User: The target is a response regulatory domain-containing protein from Alphaproteobacteria.

Target sequence: MNDRILAGARVLVVEDEMMLLMMIESMLEDLGCESVTAAATVNQALALLDAQAFDVAMLDLNLNGDRSYPIADALAARDVPFLFSTGYGSQGVMDGYRERPVLMKPYQIGELVSTLRGLIPAGGLLPEAA

Starting minibinder: SRRERRARRIARFLERLDRALEEQYGGRPPALPEDRELARAIAAGMRGLSPEQRRYARRVVERYRLDPQHALTLVLAIAYNASR

Structure prediction before any mutation:
Amino acid sequence: MNDRILAGARVLVVEDEMMLLMMIESMLEDLGCESVTAAATVNQALALLDAQAFDVAMLDLNLNGDRSYPIADALAARDVPFLFSTGYGSQGVMDGYRERPVLMKPYQIGELVSTLRGLIPAGGLLPEAA
Amino acid sequence: SRRERRARRIARFLERLDRALEEQYGGRPPALPEDRELARAIAAGMRGLSPEQRRYARRVVERYRLDPQHALTLVLAIAYNASR
């Protein structure tokens, strides 16, 4: 059932819960990504975006009390597709990002794949040319 | 064999998980909200684990006083990595 929908992709995961991050890393490996780079804070994520290129990002909506919208703004400016993840019982996404896909954490690989298909066109992600 | 590779994979995952849990929760127990829907999801996920994995999950939940959302994450993480 696992689809290599992320074959060759460089993925940024912004998540401060280590158990969830480890599960997500396992799923992303199975989906074929080239790399998974993690950040636990807004500042770490922004620094990574300045230092590296990414093909898709997964953003926790709330990072230890901080909203991840500055990261979303930076990703949008770079034309990097992204999804939000949110905790059980959390509030909705701000109007400016209402069209972004949202996953309820913890999610399973089927939910992740379904959401990525809606985020990534049928032609798939185009890895950065070597 | 495939069975041996899977067993080795879950063992390595649990070793990494032990270290991550101690680093993140070893000095600070989490807050403990209750939710019946989460409790049902946890119970369903636990049924998918082996007896050994269920014992591990219960020990971790008790040791670190995981709230229901973290407990569900734990159970799903174990289940996914055991089945890879």
């Amino acid at each position: 059932m696992n689809d290599r929908i992320l074959a060759g992709a460089r993925v940024l995961v912004v998540e401060d819960e280590m158990m969830l991050l480890m599960m997500i890393e396992s799923m992303l490996e199975d989906l074929g990504c080239e790399s998974v780079t993690a950040a636990a804070t807004v500042n770490q994520a922004l620094a990574l975006l300045d230092a590296q290129a990414f093909d898709v990002a997964m953003l926790d909506l709330n990072l230890n009390g901080d909203r991840s919208y500055p990261i979303a703004d930076a990703l949008a400016a770079r034309d990097v597709p992204f999804l939000f993840s949110t905790g059980y019982g959390s509030q909705g996404v701000m109007d400016g990002y209402r069209e972004r896909p949202v996953l309820m954490k913890p999610y399973q690989i089927g939910e992740l794949v379904s959401t990525l298909r809606g985020l990534i066109p049928a032609g798939g992600l185009l890895p950065e040319a070597a | 064999s495939r069975r041996e590779r899977r067993a080795r994979r879950i063992a390595r995952f649990l070793e990494r998980l032990d270290r991550a849990l101690e680093e993140q929760y070893g000095g600070r127990p989490p807050a403990l909200p209750e939710d019946r829907e989460l409790a049902r999801a946890i119970a369903a996920g636990m049924r998918g684990l082996s007896p050994e994995q269920r014992r591990y999950a219960r020990r971790v939940v008790e040791r670190y006083r995981l709230d229901p959302q973290h407990a569900l994450t734990l159970v799903l993480a174990i289940a996914y990595n055991a089945s890879r």

Model: All structures and binding outcomes here are computed predictions, and none is a measurement.

User: The first round makes the binder replacements F13I/L38R/L76A. F13 rests on target M22, L76 on target M23, P106 and Q108, and L38 has no steady partner. What happens?

Model: Predicted binding is about unchanged, so the starting design remains the baseline. I13 only grazes M22 and A76 keeps just P106, while R38 reaches target Y88, which may offset the lost packing.

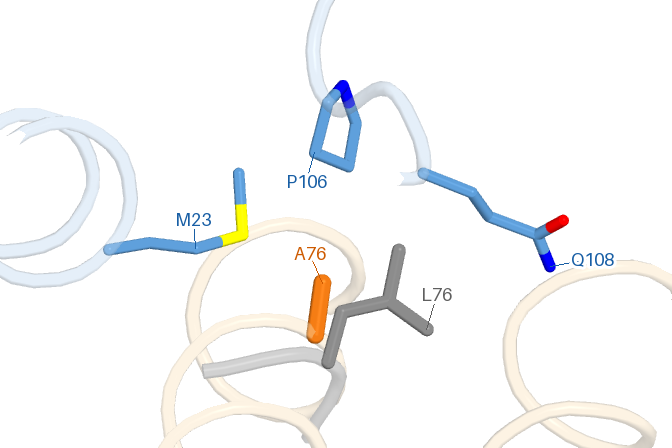
Binder replacement L76A, with the old side chain gray, the new one orange, and target M23, P106 and Q108 blue. Only one of the repeated predictions is pictured each time, with dashes for its possible hydrogen bonds; the text counts only contacts that most of the models share.

User: What about R16Y/D35F/T73F? On the target, R16 touches M22 and pairs with E25, D35 meets Y88, and T73 sits against M19, L20 and P106.

Model: This is predicted to destabilize the complex greatly, and no reliable pose emerges. Phenylalanine may be too bulky for threonine's place, though its effect is not isolated.

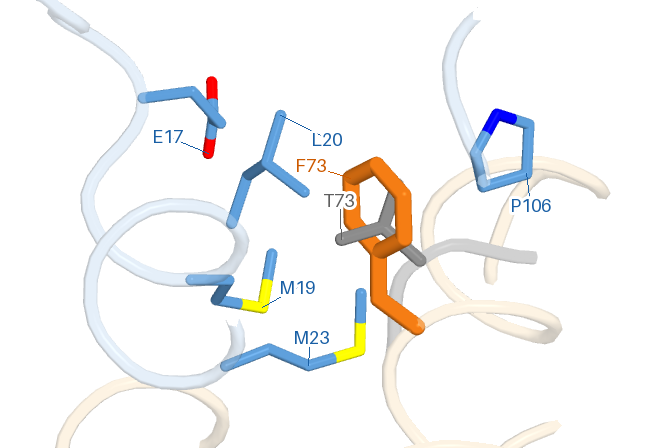
T73F among target M19, L20, M23 and P106.

User: And L17F/D35L/E37L? L17 lies against target M19 and M22, D35 against target Y88, and E37 has no regular contact.

Model: A much weaker binder is expected. Its placement is uncertain, so crowding of the methionines by a rigid ring is only a guess.

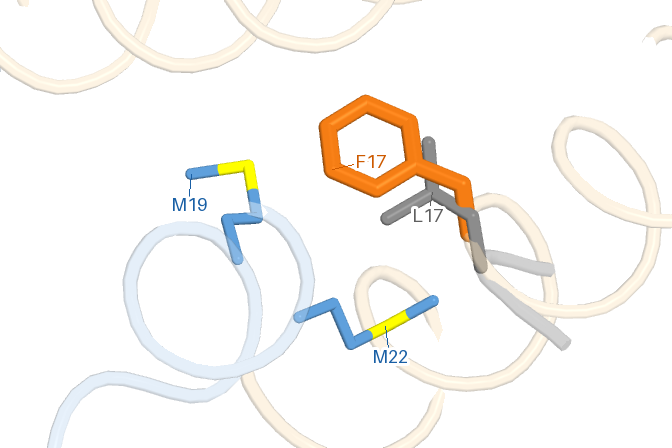
L17F beside target M19 and M22.

User: Next is L21I/I42T/L76M. L21 touches target M19, I42 has no steady partner, and L76 meets target M23, P106 and Q108.

Model: These replacements are predicted to stabilize the complex, and the variant becomes the baseline. I21 keeps M19, T42 stays out of contact, and M76 trades M23 for target Y107. Binder Q69 also gains a hydrogen bond to the backbone of target Y88. Flexible methionine may follow the target's loop better, but no single replacement can take the credit.

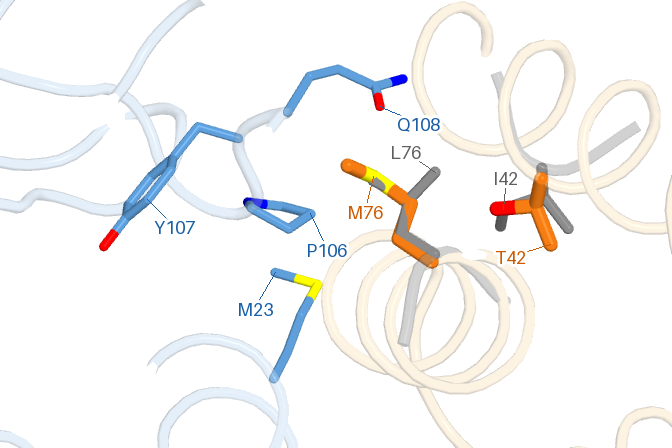
L76M and I42T, with target M23, P106, Y107 and Q108.

User: How does A39E/G45Q/H70E compare with that? Only H70 has steady contacts, hydrogen bonding to target E17 and touching target M19.

Model: It is expected to bind about equally well, and the baseline stays. E70 keeps M19 but puts a negative charge near E17. Q45 brushes target Q108, and binder Q69 bonds to the backbone of target K105, perhaps compensating for the repulsion.

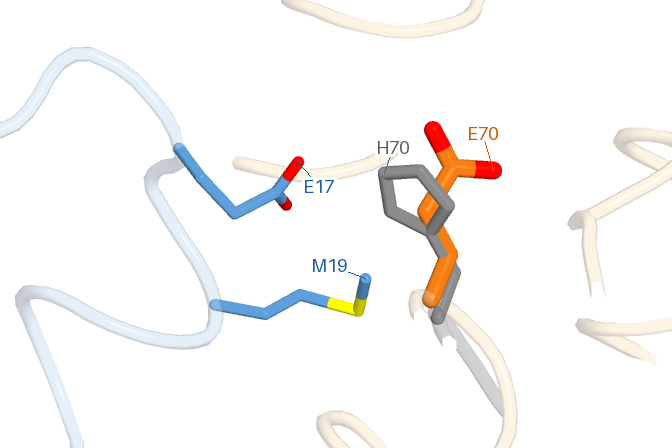
H70E near target E17 and M19.

User: What of Q24E/Q69E/T73A? Q24 bonds to the target backbone at D16 and M18, Q69 does so at Y88, and T73 contacts target M19, L20 and P106.

Model: The prediction is a strongly destabilized complex without a dependable pose. Glutamate lacks glutamine's hydrogen bond donor, and alanine fills less space than threonine, so either loss could matter.

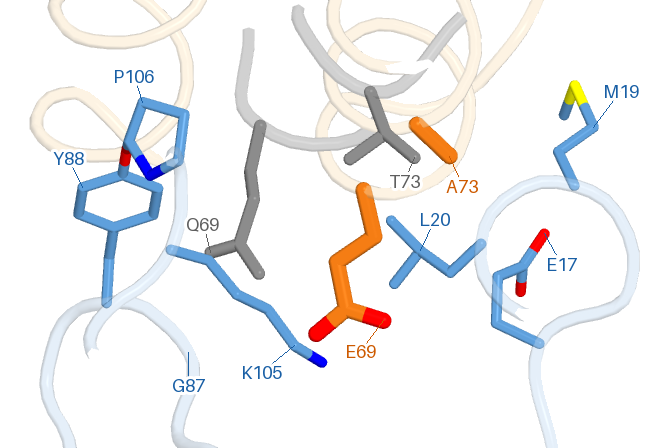
T73A and Q69E, with target M19, L20, Y88 and P106.

User: Now F13L/Q69S/H70K. On the target, F13 touches M22, Q69 bonds to the Y88 backbone, and H70 engages E17 and M19.

Model: This one is expected to be a weaker binder. L13 hardly reaches M22, S69 loses contact, and K70 lies against E17 and M19 without the hydrogen bond. A positive charge near E17 apparently cannot repay those losses.

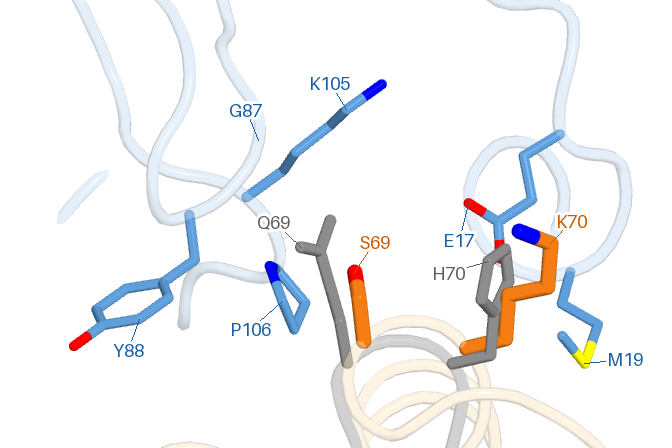
H70K and Q69S, with target E17, M19 and Y88.

User: And F13I/L72E/Y80R? F13 meets target M22 and L72 target P106, while Y80 covers target S26, M27, D30 and I109 and hydrogen bonds to D30.

Model: Together they are predicted to destabilize the complex severely, leaving its arrangement unclear. F13I appeared in a neutral round, so suspicion falls on the two charges placed against largely nonpolar surfaces.

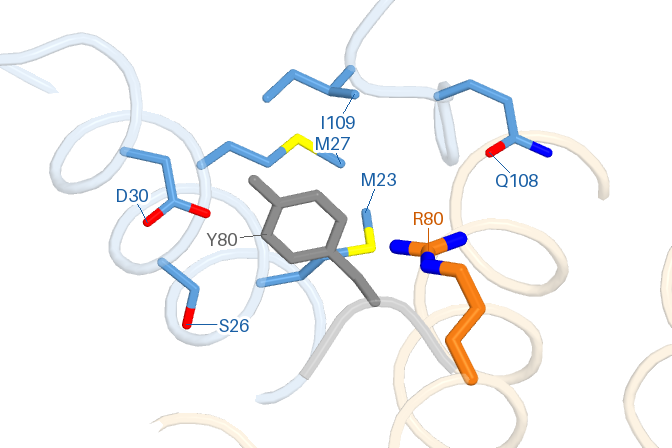
Y80R overlaid on the earlier design's pose, near target S26, M27, D30 and I109.

User: Consider R16M/L17M/R84S. R16 forms a salt bridge with target E25, L17 touches target M19 and M22, and R84 pairs with target E29 and D30.

Model: Weaker binding is expected. M17 retains both methionine contacts, but M16 only skims M22 and S84 scarcely reaches D30. Losing the salt bridges to this acidic helix is the likely cost, even though binder R9 picks one up with D30.

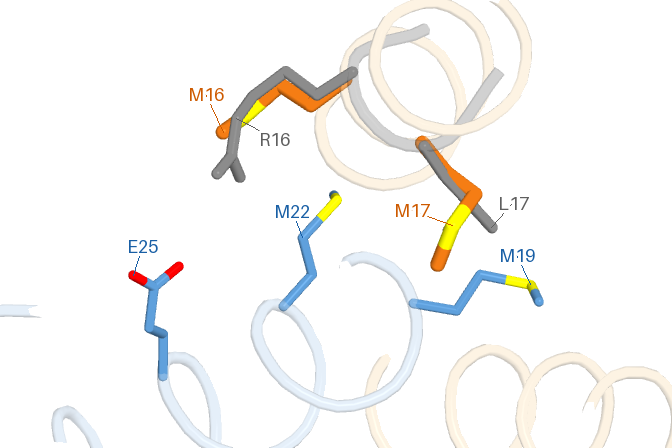
L17M and R16M facing target M19, M22 and E25.

User: What does Q24R/A77L/R84L do? Q24 bonds to the backbone of target D16 and M18, A77 touches target M23, and R84 pairs with target E29 and D30.

Model: It is expected to give a far weaker binder, with no trustworthy pose. Leucine cannot form salt bridges at 84 and may be too large at 77, while arginine may not reproduce the backbone bonds.

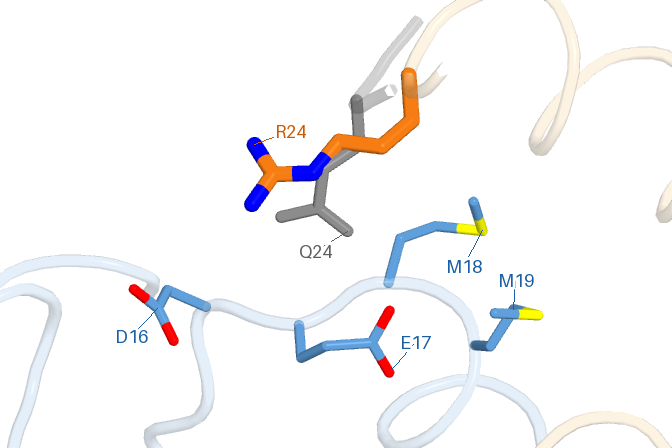
Q24R beside target D16, E17, M18 and M19.

User: Then L38I/H70T/Y80S? In this baseline L38 touches target Y88, H70 meets target E17 and M19, and Y80 spans target S26, M27, D30 and I109.

Model: A large destabilization is predicted, and the new contacts cannot be assigned. Serine is probably too short to replace the tyrosine's packing, although the other replacements may contribute.

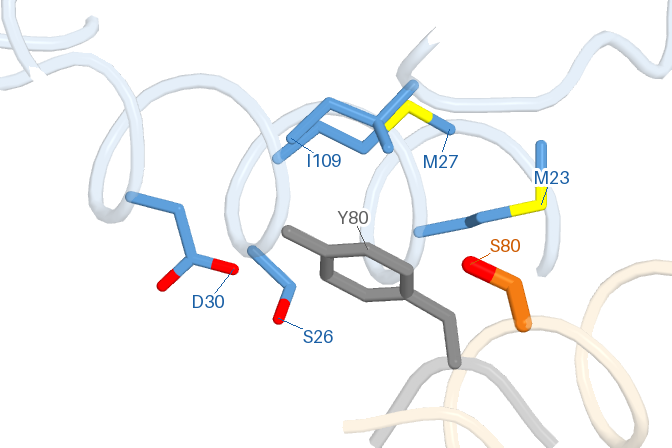
Y80S with target S26, M27, D30 and I109.

User: How about Q69E/T73R/N81F? On the target, Q69 bonds to the Y88 backbone, T73 contacts M19, L20 and P106, and N81 hydrogen bonds to S26.

Model: The variant is expected to be a much weaker binder. E69 keeps its bond, and F81 just grazes S26. R73 gains a salt bridge with target E17 but leaves M19 and L20 and approaches the positive target K105, while binder H70 loses its bond to E17. This suggests a long, charged residue fits poorly at 73.

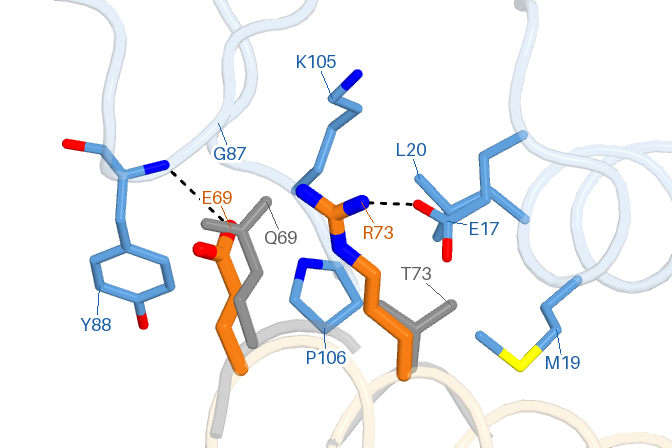
T73R and Q69E, with target E17, Y88, K105 and P106.

User: Next comes Y25K/Q69H/Y80M. Y25 bonds to target E17 and touches target M19, Q69 bonds to target Y88, and Y80 holds the target patch around M27 and D30.

Model: The complex is predicted to be heavily destabilized, with no settled pose. Removing both tyrosines plausibly sacrifices ring packing and hydrogen bonds to acidic side chains.

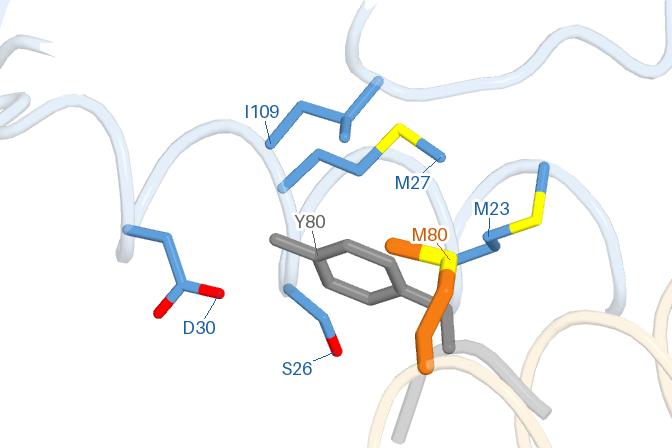
Y80M superimposed on the earlier design's pose, near target M27, D30 and I109.

User: And F13L/A20M/M76F? F13 touches target M22, A20 target M18, and M76 target P106, Y107 and Q108.

Model: These are predicted to destabilize the complex. The old partners remain, and M20 adds M22 while F76 adds target M23. However, binder L17 and H70 lose target M19, and binder A77 loses M23, so the extra bulk may push neighbors away.

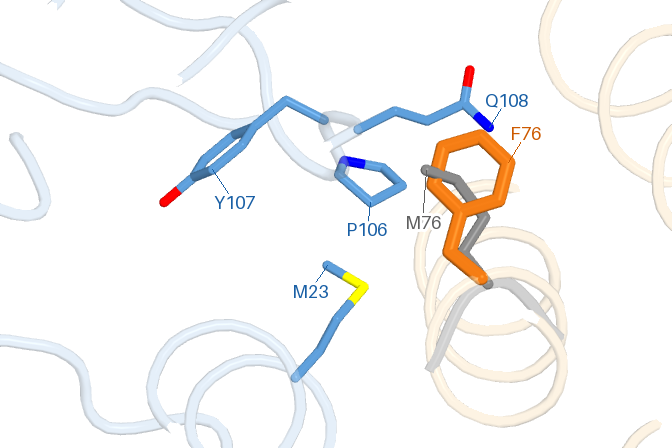
M76F against target M23, P106, Y107 and Q108.

User: What about A31S/Q53L/N81V? A31, in a loop, and Q53, in helix 3, lack steady contacts, while N81 hydrogen bonds to target S26.

Model: This is expected to be a stronger binder and becomes the baseline. S31 and L53 stay out of contact, V81 only brushes S26, and binder T73 loses target P106. The contacts do not explain the gain.

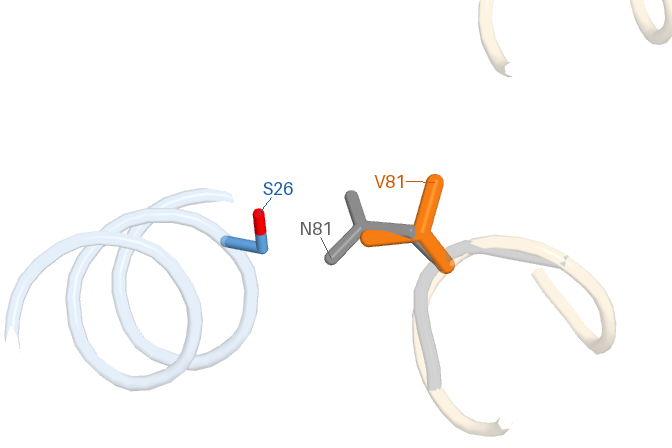
N81V beside target S26.

User: Now R16K/Y25F/D35E. R16 meets target M22 and E25, Y25 bonds to target E17 and touches target M19, and D35 currently has no steady partner.

Model: Far weaker binding is expected. K16 loses the salt bridge, and F25 keeps M19 but lacks the hydroxyl that bonded to E17. Binder Q24 also loses its bond to target D16. These polar losses probably outweigh E35's new contact with target Y88.

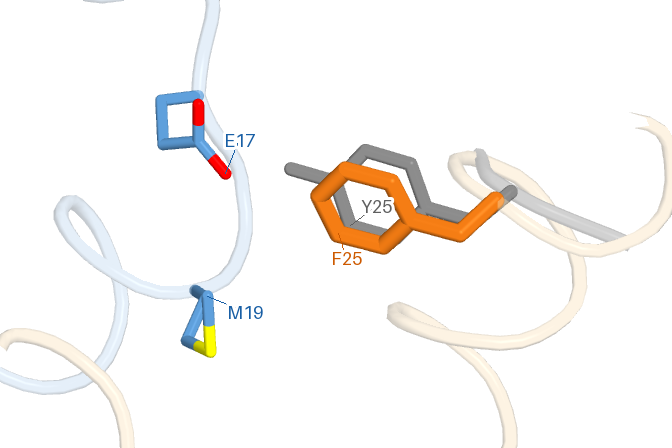
Y25F near target E17 and M19.

User: How does R19P/R58E/H70Q fare? Binder R19 and R58 have no regular contacts, and H70 engages target E17 and M19.

Model: It is predicted to destabilize the complex. P19 and E58 gain no contacts, and Q70 keeps M19 without the E17 bond. Since the H70E round tolerated losing that bond, proline disturbing helix 1 may matter more.

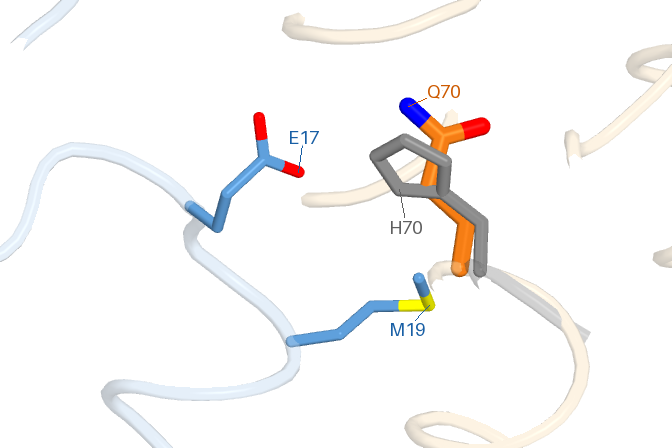
H70Q with target E17 and M19.

User: And R16P/D35A/Y80N? R16 meets target M22 and E25, D35 has no steady contact, and Y80 touches target S26, M27 and I109 and bonds to target D30.

Model: A much weaker binder is expected, with no credible pose. Proline removes a positive charge and may distort helix 1, while asparagine probably cannot cover the tyrosine's patch.

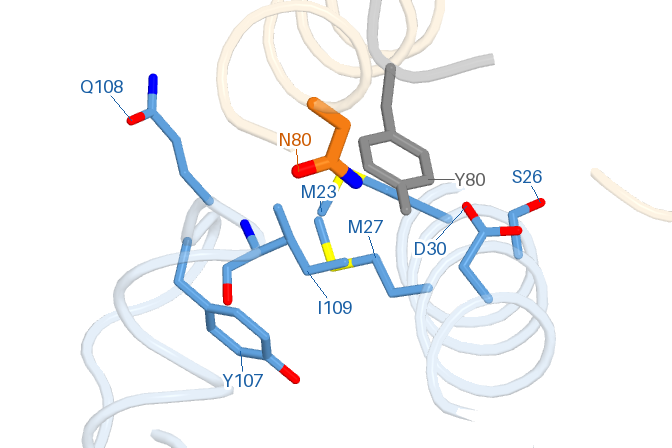
Y80N placed on the earlier design's pose, near target S26, M27, D30 and I109.

User: Which design is best overall?

Model: The one carrying L21I/I42T/L76M and A31S/Q53L/N81V is expected to be a far stronger binder than the start, and its interface is modelled with confidence.

Its sequence: SRRERRARRIARFLERLDRAIEEQYGGRPPSLPEDRELARATAAGMRGLSPELRRYARRVVERYRLDPQHALTLVMAIAYVASR

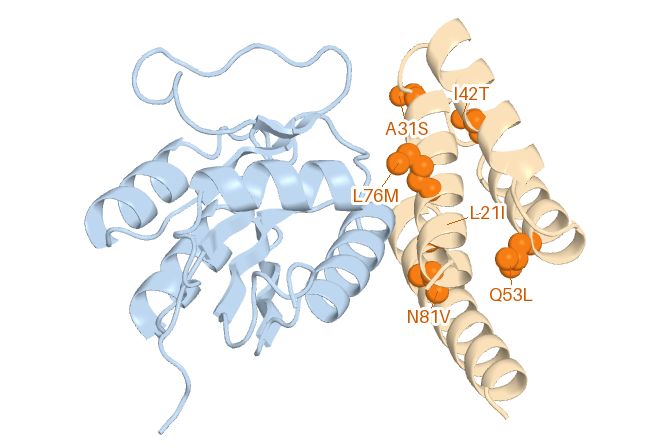
The final complex, with the target pale blue, the binder pale orange, and side chains that differ from the start as orange spheres.

User: What does this target want from a binder?

Model: The predictions favor snug nonpolar packing on its methionines M18, M19, M22 and M23, supplied by binder F13, L17, A20, I21, L74 and A77, with a compact threonine at 73. Binder L72 and a flexible M76 cover the target loop at P106, and binder L38 meets target Y88.

Around that core, they favor partners for the target's acids: tyrosine at 25 for E17, tyrosine at 80 for D30 and the adjoining nonpolar patch, and arginines at 16 and 84 for E25, E29 and D30. Glutamine at 24 holds the target backbone. The hydrogen bonds from binder positions 70 and 81 appear more dispensable.

Because replacements came in groups, each preference is an inference. Still, the predictions argue against replacing either tyrosine or T73, removing those arginines, adding bulk to the core, or putting proline in helix 1.